The target is the antibiotic biosynthesis monooxygenase from Mycobacteriaceae.

Target sequence: MSSSVGLLVLLEAIRGKEQELSSFLSDSLESVVEEQGSSSWYAFRINQSQFGIYDTFAHESGRQAQLVGKVAETLGTRAEGLLASPPKIQPLEVLAFK

Starting minibinder sequence: DDEEEEDQREVVENLRKALRRFERIVGRHAGGDEDIRRMLETIEKLLDRLEDEVNSGNIDAEDFNRILFSIIQDMFELLFKVARRRRRSQ

Here is the predicted structure of the unmutated complex.
Amino acid sequence: MSSSVGLLVLLEAIRGKEQELSSFLSDSLESVVEEQGSSSWYAFRINQSQFGIYDTFAHESGRQAQLVGKVAETLGTRAEGLLASPPKIQPLEVLAFK
Amino acid sequence: DDEEEEDQREVVENLRKALRRFERIVGRHAGGDEDIRRMLETIEKLLDRLEDEVNSGNIDAEDFNRILFSIIQDMFELLFKVARRRRRSQ
Repeated sequence: MSSSVGLLVLLEAIRGKEQELSSFLSDSLESVVEEQGSSSWYAFRINQSQFGIYDTFAHESGRQAQLVGKVAETLGTRAEGLLASPPKIQPLEVLAFK
Repeated sequence: DDEEEEDQREVVENLRKALRRFERIVGRHAGGDEDIRRMLETIEKLLDRLEDEVNSGNIDAEDFNRILFSIIQDMFELLFKVARRRRRSQ
């Protein structure tokens, strides 16, 4: 499995919406499985209110498509109503994986 | 690289679809807000420039990504701003 680029997306839940955001991220796996761009995808929780997504891609075009997909999903689900602030999106290079 | 240009055009097309949806949301919930209108106009200009450069073959991958990531972050910031306005107007 080849992965060369990735995205780190950091999310802050609105107070009282933490479980809803957790469920939203868990449910998002179904959409990711249908999309053919990611090599790996992780949704995670750091602490009570901080969550994130870590995706990797074999090619830049998969990352580009996924960025647009994240916007479209947010619009379609109105997920911004679960967030205290805009997502912080950080592109990255994958240096190693196992 | 014809394959990369085709992928870039598809990204631009899908961004345009998302932006049209943003425009409808803005008009429904925040149409009179000058700051929100200005943010939307900025995003439209960036997307127009990105599309023009992709169609002309003048943009390399690094520049495409820089503008793309800027557009994506601006769209999320706009969504958050509109969502705050909807809560106040309800």

All structures, and all judgments of whether an edit raised, lowered or preserved binding, were computed rather than measured.

## Mutant 1

N14W/F22W/F76I in the binder, compared with the starting parent sequence, produced looser predicted binding. On binder helix 3, Phe76 had lain against target Lys70, Val71, Thr74, Pro87 and Ile89, whereas the smaller isoleucine reached only Pro87 and Ile89. On helix 1, Trp22 lost the phenylalanine's hold on target Val71 and Leu75. Trp14 gained a hydrogen bond to the backbone of target Val68, apparently too little to repay the lost packing.

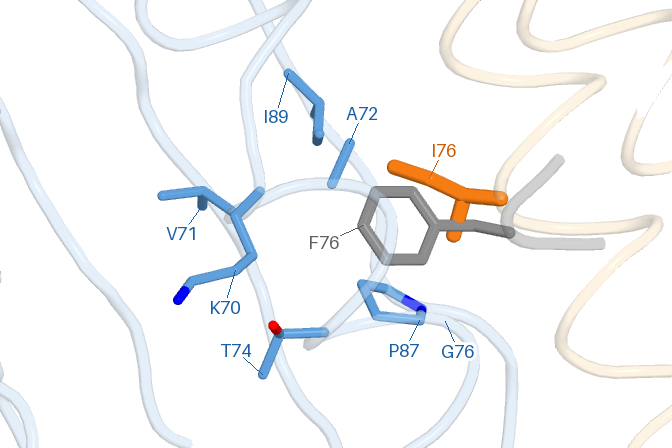
F76I near target Val71, Pro87 and Ile89, with the old side chain gray, the new one orange and target residues blue. The close-ups each come from a single predicted structure, whose polar contacts are dashed; the text counts only contacts that most of the models share.

## Mutant 2

Predicted affinity for L15Y/I72M/F76L went down sharply. Binder Tyr15 added a hydrogen bond to target Gln64, and Met72 traded target Val71 for Ile89. Leu76 touched only target Ala72 and Ile89, much less than the aromatic ring had covered. The whole binder also shifted on the target, so the loss could not be assigned to any one side chain.

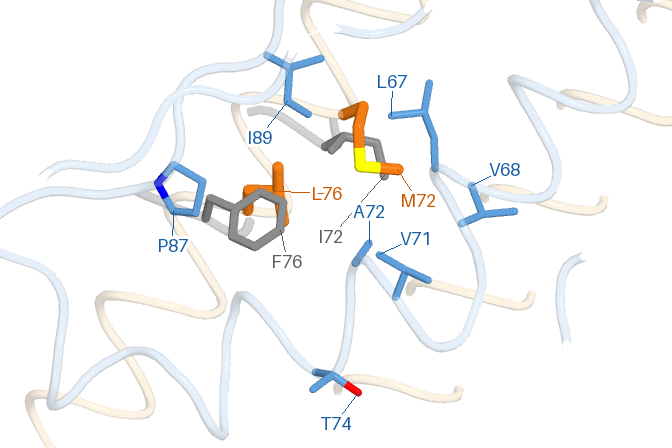
F76L and I72M near target Leu67, Val68, Val71, Ala72 and Ile89.

## Mutant 3

D7N/R21P/L79Q was expected to bind about as well as the parent sequence, which was retained. Binder Asn7 hydrogen-bonded to target Gln64 instead of resting on Ser61, while Pro21 gave up the arginine's contact with target Leu75. Gln79 stayed against target Thr74 and Leu75 and bonded to the Thr74 backbone. The new polar contacts may have offset the lost packing and the usual cost of proline in a helix.

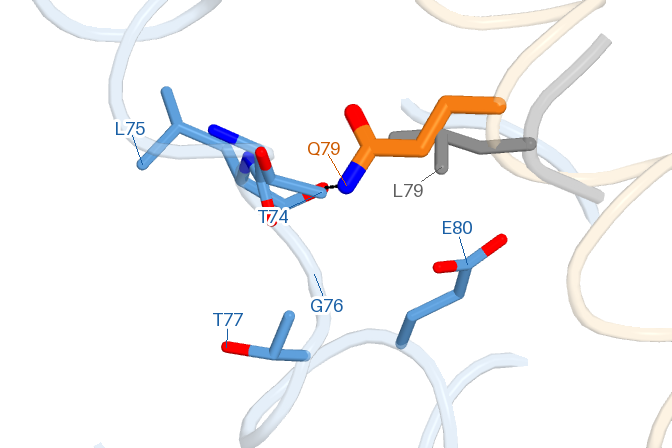
L79Q near target Thr74, Leu75 and Glu80.

## Mutant 4

When R21L/Q73W/L79Q was introduced, the prediction was looser binding. Binder Leu21 and Gln79 kept the target partners of the residues they replaced. The clearest change was at binder position 73, where glutamine had hydrogen-bonded to the backbone of target Pro87 and tryptophan instead leaned on target Lys88. Losing that bond was a plausible cause, although the edit was not tested alone.

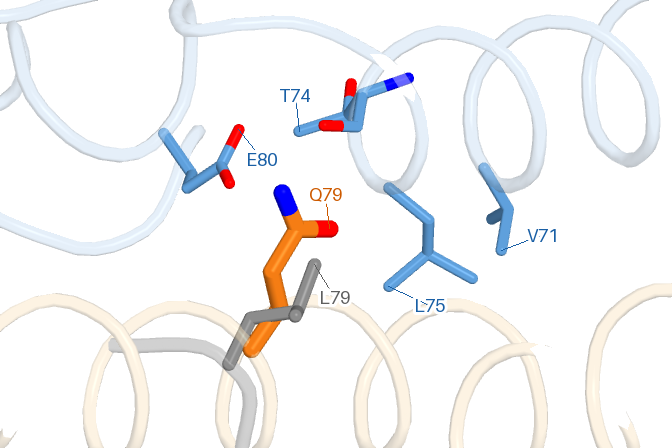
L79Q near target Val71, Thr74, Leu75 and Glu80.

## Mutant 5

Introduced into the binder, F69L/F76Q/F80L gave a lower computed affinity. Each edit removed an aromatic ring from helix 3. Leu69 no longer reached target Arg63 or Leu67, Gln76 kept only target Pro87, and Leu80 held target Ser85 and Pro86 but lost Ala84. The broad phenylalanine rings probably covered this largely nonpolar surface better than their replacements did.

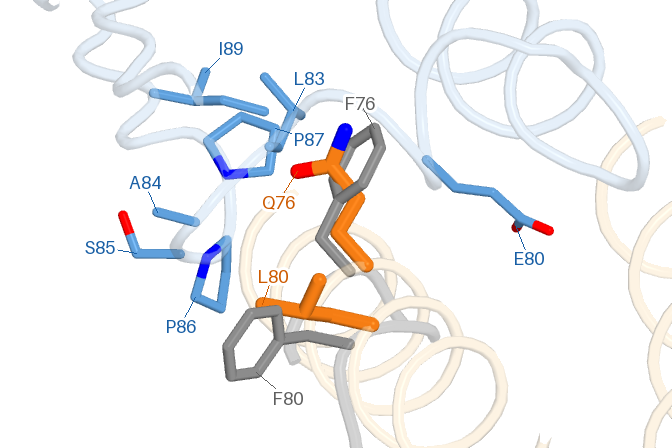
F76Q and F80L near target Ala84, Ser85, Pro86, Pro87 and Ile89.

## Mutant 6

Compared with the parent sequence, N14M/L15Y/F69V produced weaker modelled binding. On binder helix 1, Met14 settled against target Ala65 and Val68, and Tyr15 hydrogen-bonded to target Gln64. On helix 3, however, the short Val69 kept target Pro91 while losing Arg63 and Leu67, and binder Asn65 lost its bond to target Glu60. Those losses may have outweighed the gains.

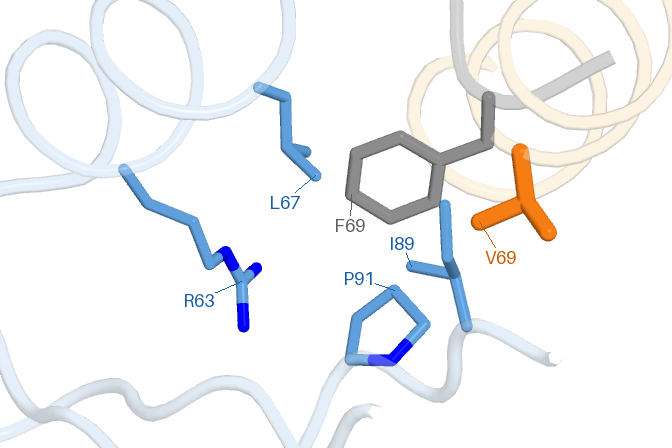
F69V near target Arg63, Leu67, Ile89 and Pro91.

## Mutant 7

Predicted affinity for V11I/L68M fell steeply. Binder Ile11 extended the valine's contact with target Gln64 to Ala65 and Val68, while Met68 kept target Gln64 but let go of Leu67. Binder Phe69 also lost target Arg63. These modest changes did not readily explain so large a drop, a reminder that conservative substitutions can be costly.

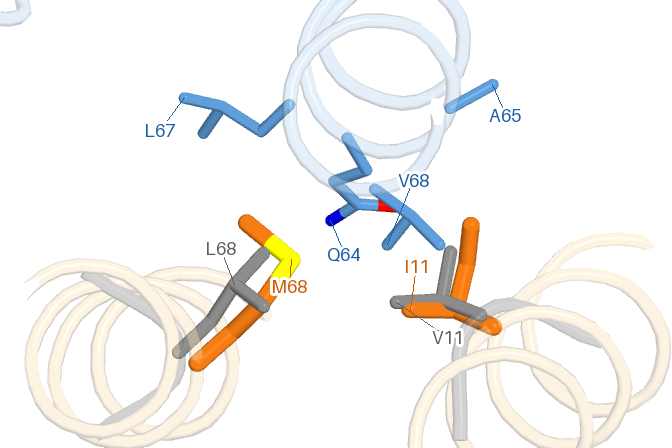
V11I and L68M near target Gln64, Ala65, Leu67 and Val68.

## Mutant 8

D7Q/F22M/L68T was expected to bind far less tightly than the parent sequence. Binder Asp7 had touched target Ser61, Phe22 had covered target Val71 and Leu75, and Leu68 had sat against target Gln64 and Leu67. None of the replacements made a lasting contact. Binder Phe64 and Phe69 lost contacts too, suggesting that the small, polar threonine left this end of helix 3 poorly seated.

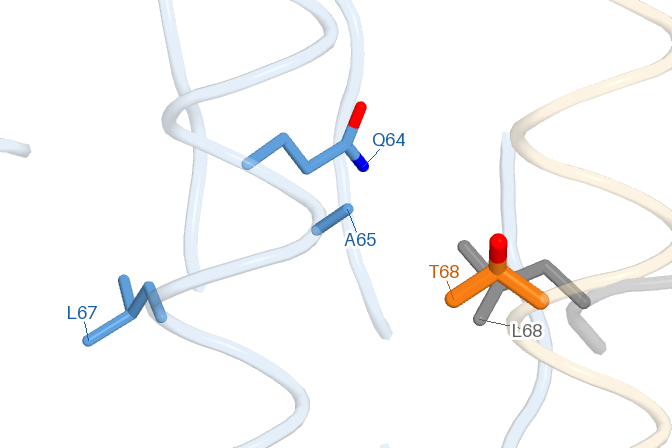
L68T near target Gln64, Ala65 and Leu67.

## Mutant 9

With A18Q/L47V/L79E introduced, the prediction was tighter binding, and this became the parent sequence. Binder Ala18 had only grazed the target, but the longer glutamine hydrogen-bonded to the backbone of target Val68. Glu79 lay against target Gly76 and Thr77, where leucine had met Thr74, Leu75 and Glu80. Position 47, on binder helix 2, remained outside the interface.

Binder Phe69 and Ile72 also gained target Ile89, while Ile72 and Met75 left target Val71. This repacking may have helped, but no single edit could be credited.

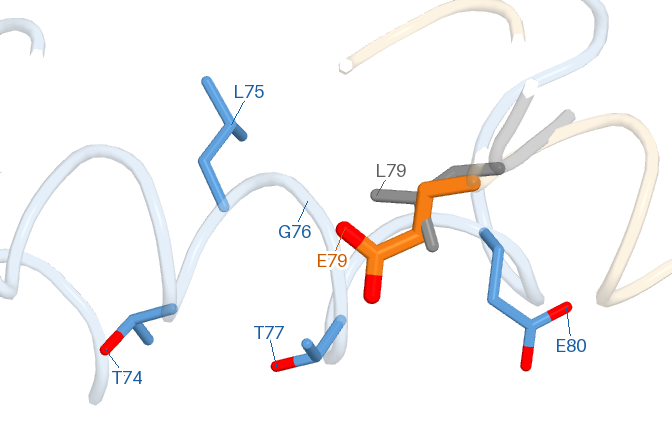
L79E near target Thr74, Leu75, Gly76, Thr77 and Glu80.

## Mutant 10

Introduced into the new parent sequence, Q18E/F69W/F80W severely compromised predicted affinity. Binder Glu18 lost the bond to the backbone of target Val68, as might be expected when a carboxylate replaces a hydrogen-donating amide. Trp69 exchanged target Arg63 and Leu67 for Gln64, and Trp80 spread onto target Glu80 and Pro87. The binder moved on the target, perhaps because the larger rings did not fit the former arrangement.

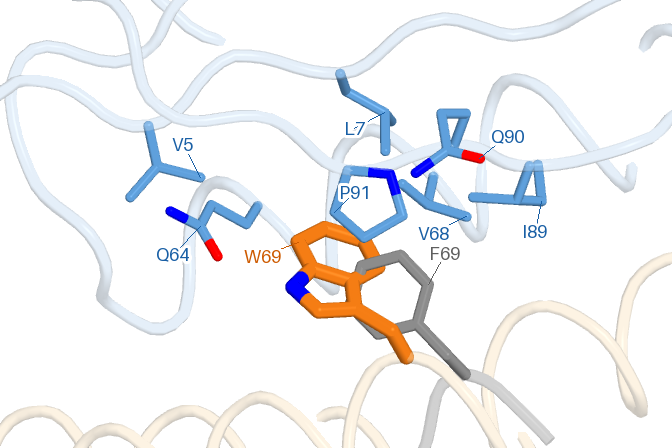
F69W near target Leu7, Gln64, Ile89 and Pro91.

## Mutant 11

N65Y/F76A/E79D, set against the parent sequence, produced much looser predicted binding. Binder Tyr65 replaced the asparagine's hydrogen bonds to target Glu60 and Gln64 with a bond to Arg63. Ala76 scarcely reached the target, where phenylalanine had covered Ala72, Leu75, Gly76, Pro87 and Ile89. Binder Asp79 bonded to the backbone of target Gly76, which probably could not make up for the missing ring.

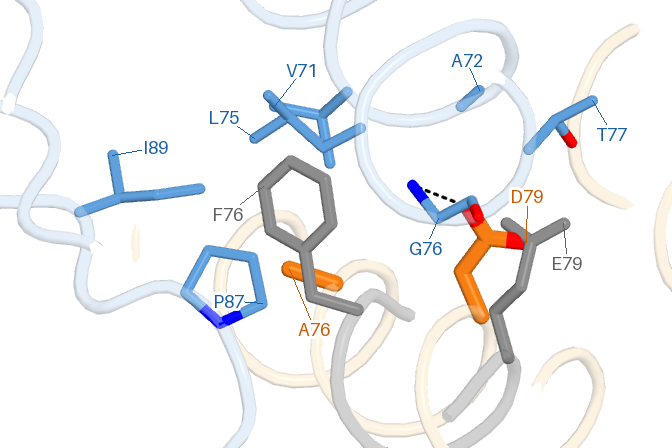
F76A and E79D near target Ala72, Leu75, Gly76, Pro87 and Ile89.

## Mutant 12

Predicted affinity for L15F/R87L dropped a long way. Binder Leu15 had rested on target Val68, but the bulkier phenylalanine found no stable partner. Near the end of helix 3, Arg87 had formed a salt bridge with target Glu80, and the uncharged leucine merely brushed target Gly81. Either loss, or both, could have been responsible.

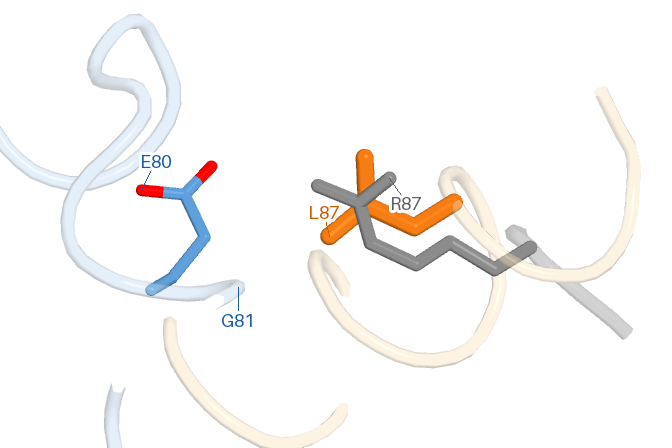
R87L near target Glu80 and Gly81, with the old binder laid onto the new pose.

## Mutant 13

N65R/F80L was expected to bind much more weakly than the parent sequence. Binder Arg65 lost the hydrogen bonds to target Glu60 and Gln64 and placed a positive charge near target Arg63, where repulsion was likely. Leu80 kept target Ser85 and Pro86 but exchanged Leu83 and Ala84 for Glu80. The salt bridge from binder Arg87 also disappeared, so both ends of the helix 3 interface were disturbed.

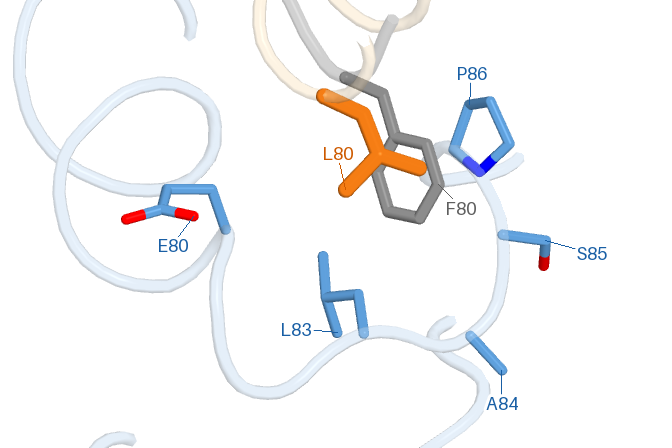
F80L near target Glu80, Leu83, Ala84, Ser85 and Pro86.

## Mutant 14

When L15K/Q18K/E79A was introduced, modelled binding became far looser. Binder Lys15 only skimmed target Leu67 and Val68, Lys18 lost the bond to the target Val68 backbone, and Ala79 fell short of target Gly76 and Thr77. Binder Leu68 also came away from target Gln64 and Leu67. A charged side chain at position 15 was probably a poor match for the nonpolar patch that leucine had covered.

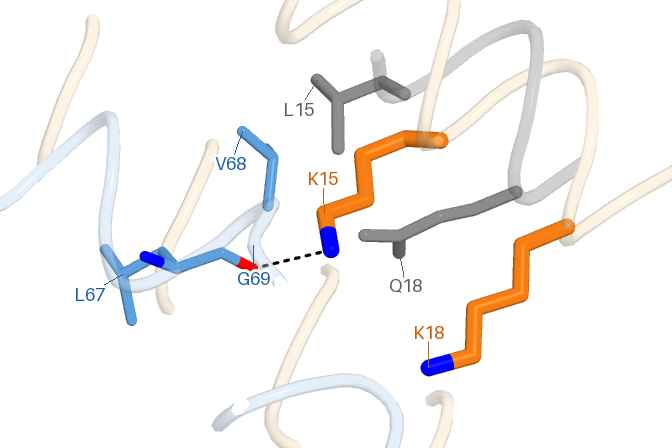
L15K and Q18K near target Leu67, Val68 and Gly69.

## Mutant 15

Introduced into binder helix 1, E10R/N14K improved predicted affinity, and both edits were carried into the parent sequence. Arg10, like the glutamate before it, made no lasting target contact, and Lys14 lay on target Val68 as asparagine had. Farther away, binder Phe80 gained target Ala79 and Glu80, while Phe69 lost target Leu7 and Ile89.

These contacts did not explain the gain. The added positive charge may have suited a site bearing several glutamates, or lysine may have supported the helix better than asparagine.

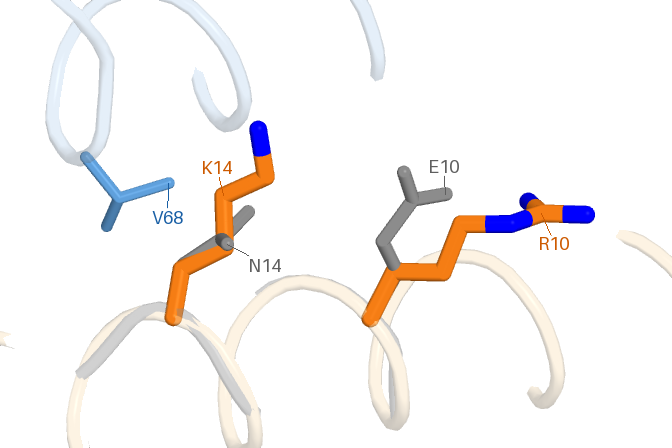
N14K and E10R shown with target Val68.

## Mutant 16

A61S/F80Y produced predicted binding about equivalent to that of the parent sequence and was not kept. Binder position 61 stayed clear of the target with either side chain. Tyr80 preserved the ring's packing and added hydrogen bonds to the backbone of target Leu83, Ala84 and Ser85. Such bonds may gain little because the groups involved must first give up bonds to water.

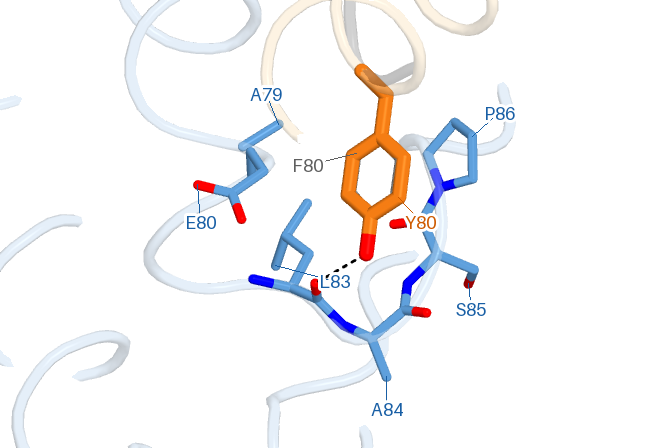
F80Y near target Leu83, Ala84, Ser85 and Pro86.

## Mutant 17

Predicted affinity for D7H/N65T/F80Y stayed about the same, leaving the parent sequence in place. Binder His7 added hydrogen bonds to target Gln64 and the Ser61 backbone, and Tyr80 repeated its backbone bonds. Thr65 retained the asparagine's bonds to target Glu60 and Gln64, suggesting that another small polar side chain could do the same job.

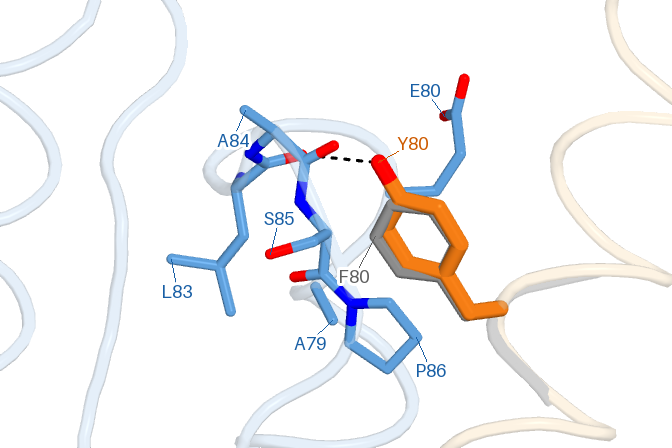
F80Y near target Ala79, Glu80, Leu83, Ala84 and Ser85.

## Mutant 18

Q18G/N65Y/F76I was expected to bind far less tightly than the parent sequence. Binder Tyr65 touched target Glu60 and Gln64 without hydrogen-bonding to them, and Ile76 kept target Pro87 and Ile89 but lost Ala72, Leu75 and Gly76. Binder Gln18 no longer had a stable target contact in this parent, so any cost of glycine more likely came from weakening helix 1.

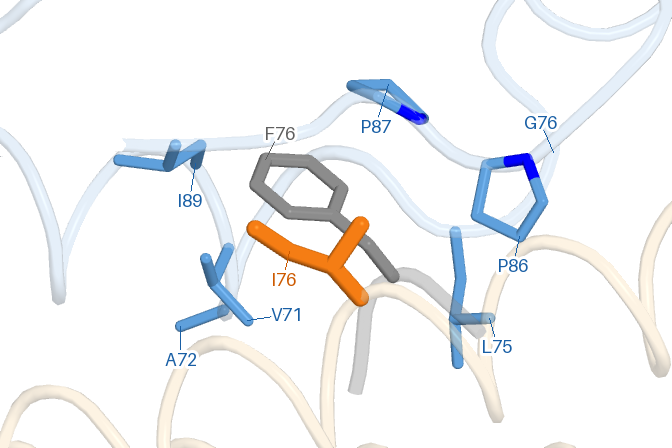
F76I near target Ala72, Leu75, Gly76, Pro87 and Ile89.

## The final design

The best design was mutant 15, which carried E10R/N14K/A18Q/L47V/L79E relative to the start. It was predicted to bind far better than the starting binder, and its interface was modelled with confidence.

Final sequence: DDEEEEDQRRVVEKLRKQLRRFERIVGRHAGGDEDIRRMLETIEKLVDRLEDEVNSGNIDAEDFNRILFSIIQDMFELEFKVARRRRRSQ

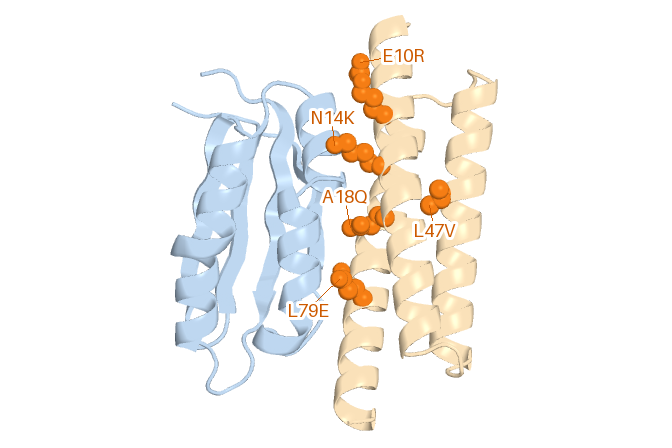
The whole final complex, with the target pale blue, the binder pale orange and side chains that differ from the start as orange spheres.

## What this target wants

The predictions favored an interface carried by binder helix 3. Its nonpolar core placed Leu68, Phe69 and Ile72 around target Leu67, Phe76 between target Leu75 and Ile89, and Phe80 on the target loop from Leu83 to Pro86. Every mutant that replaced binder Leu68, Phe69 or Phe76 fared worse, though always with other edits present. Position 80 tolerated tyrosine, while mutants with leucine or tryptophan there lost ground.

Around that core, the predictions favored a small hydrogen-bonding residue at binder position 65 for target Glu60 and Gln64, glutamine at 73 for the target backbone, and arginine at 87 for target Glu80. On helix 1, they favored keeping leucine at 15 against target Val68. Binder Gln18, Val47 and Glu79 helped as one group, and Arg10 and Lys14 as another.

The predictions argued against shrinking the rings at binder positions 69 and 76, putting arginine or tyrosine at 65, and giving up core packing in exchange for extra hydrogen bonds.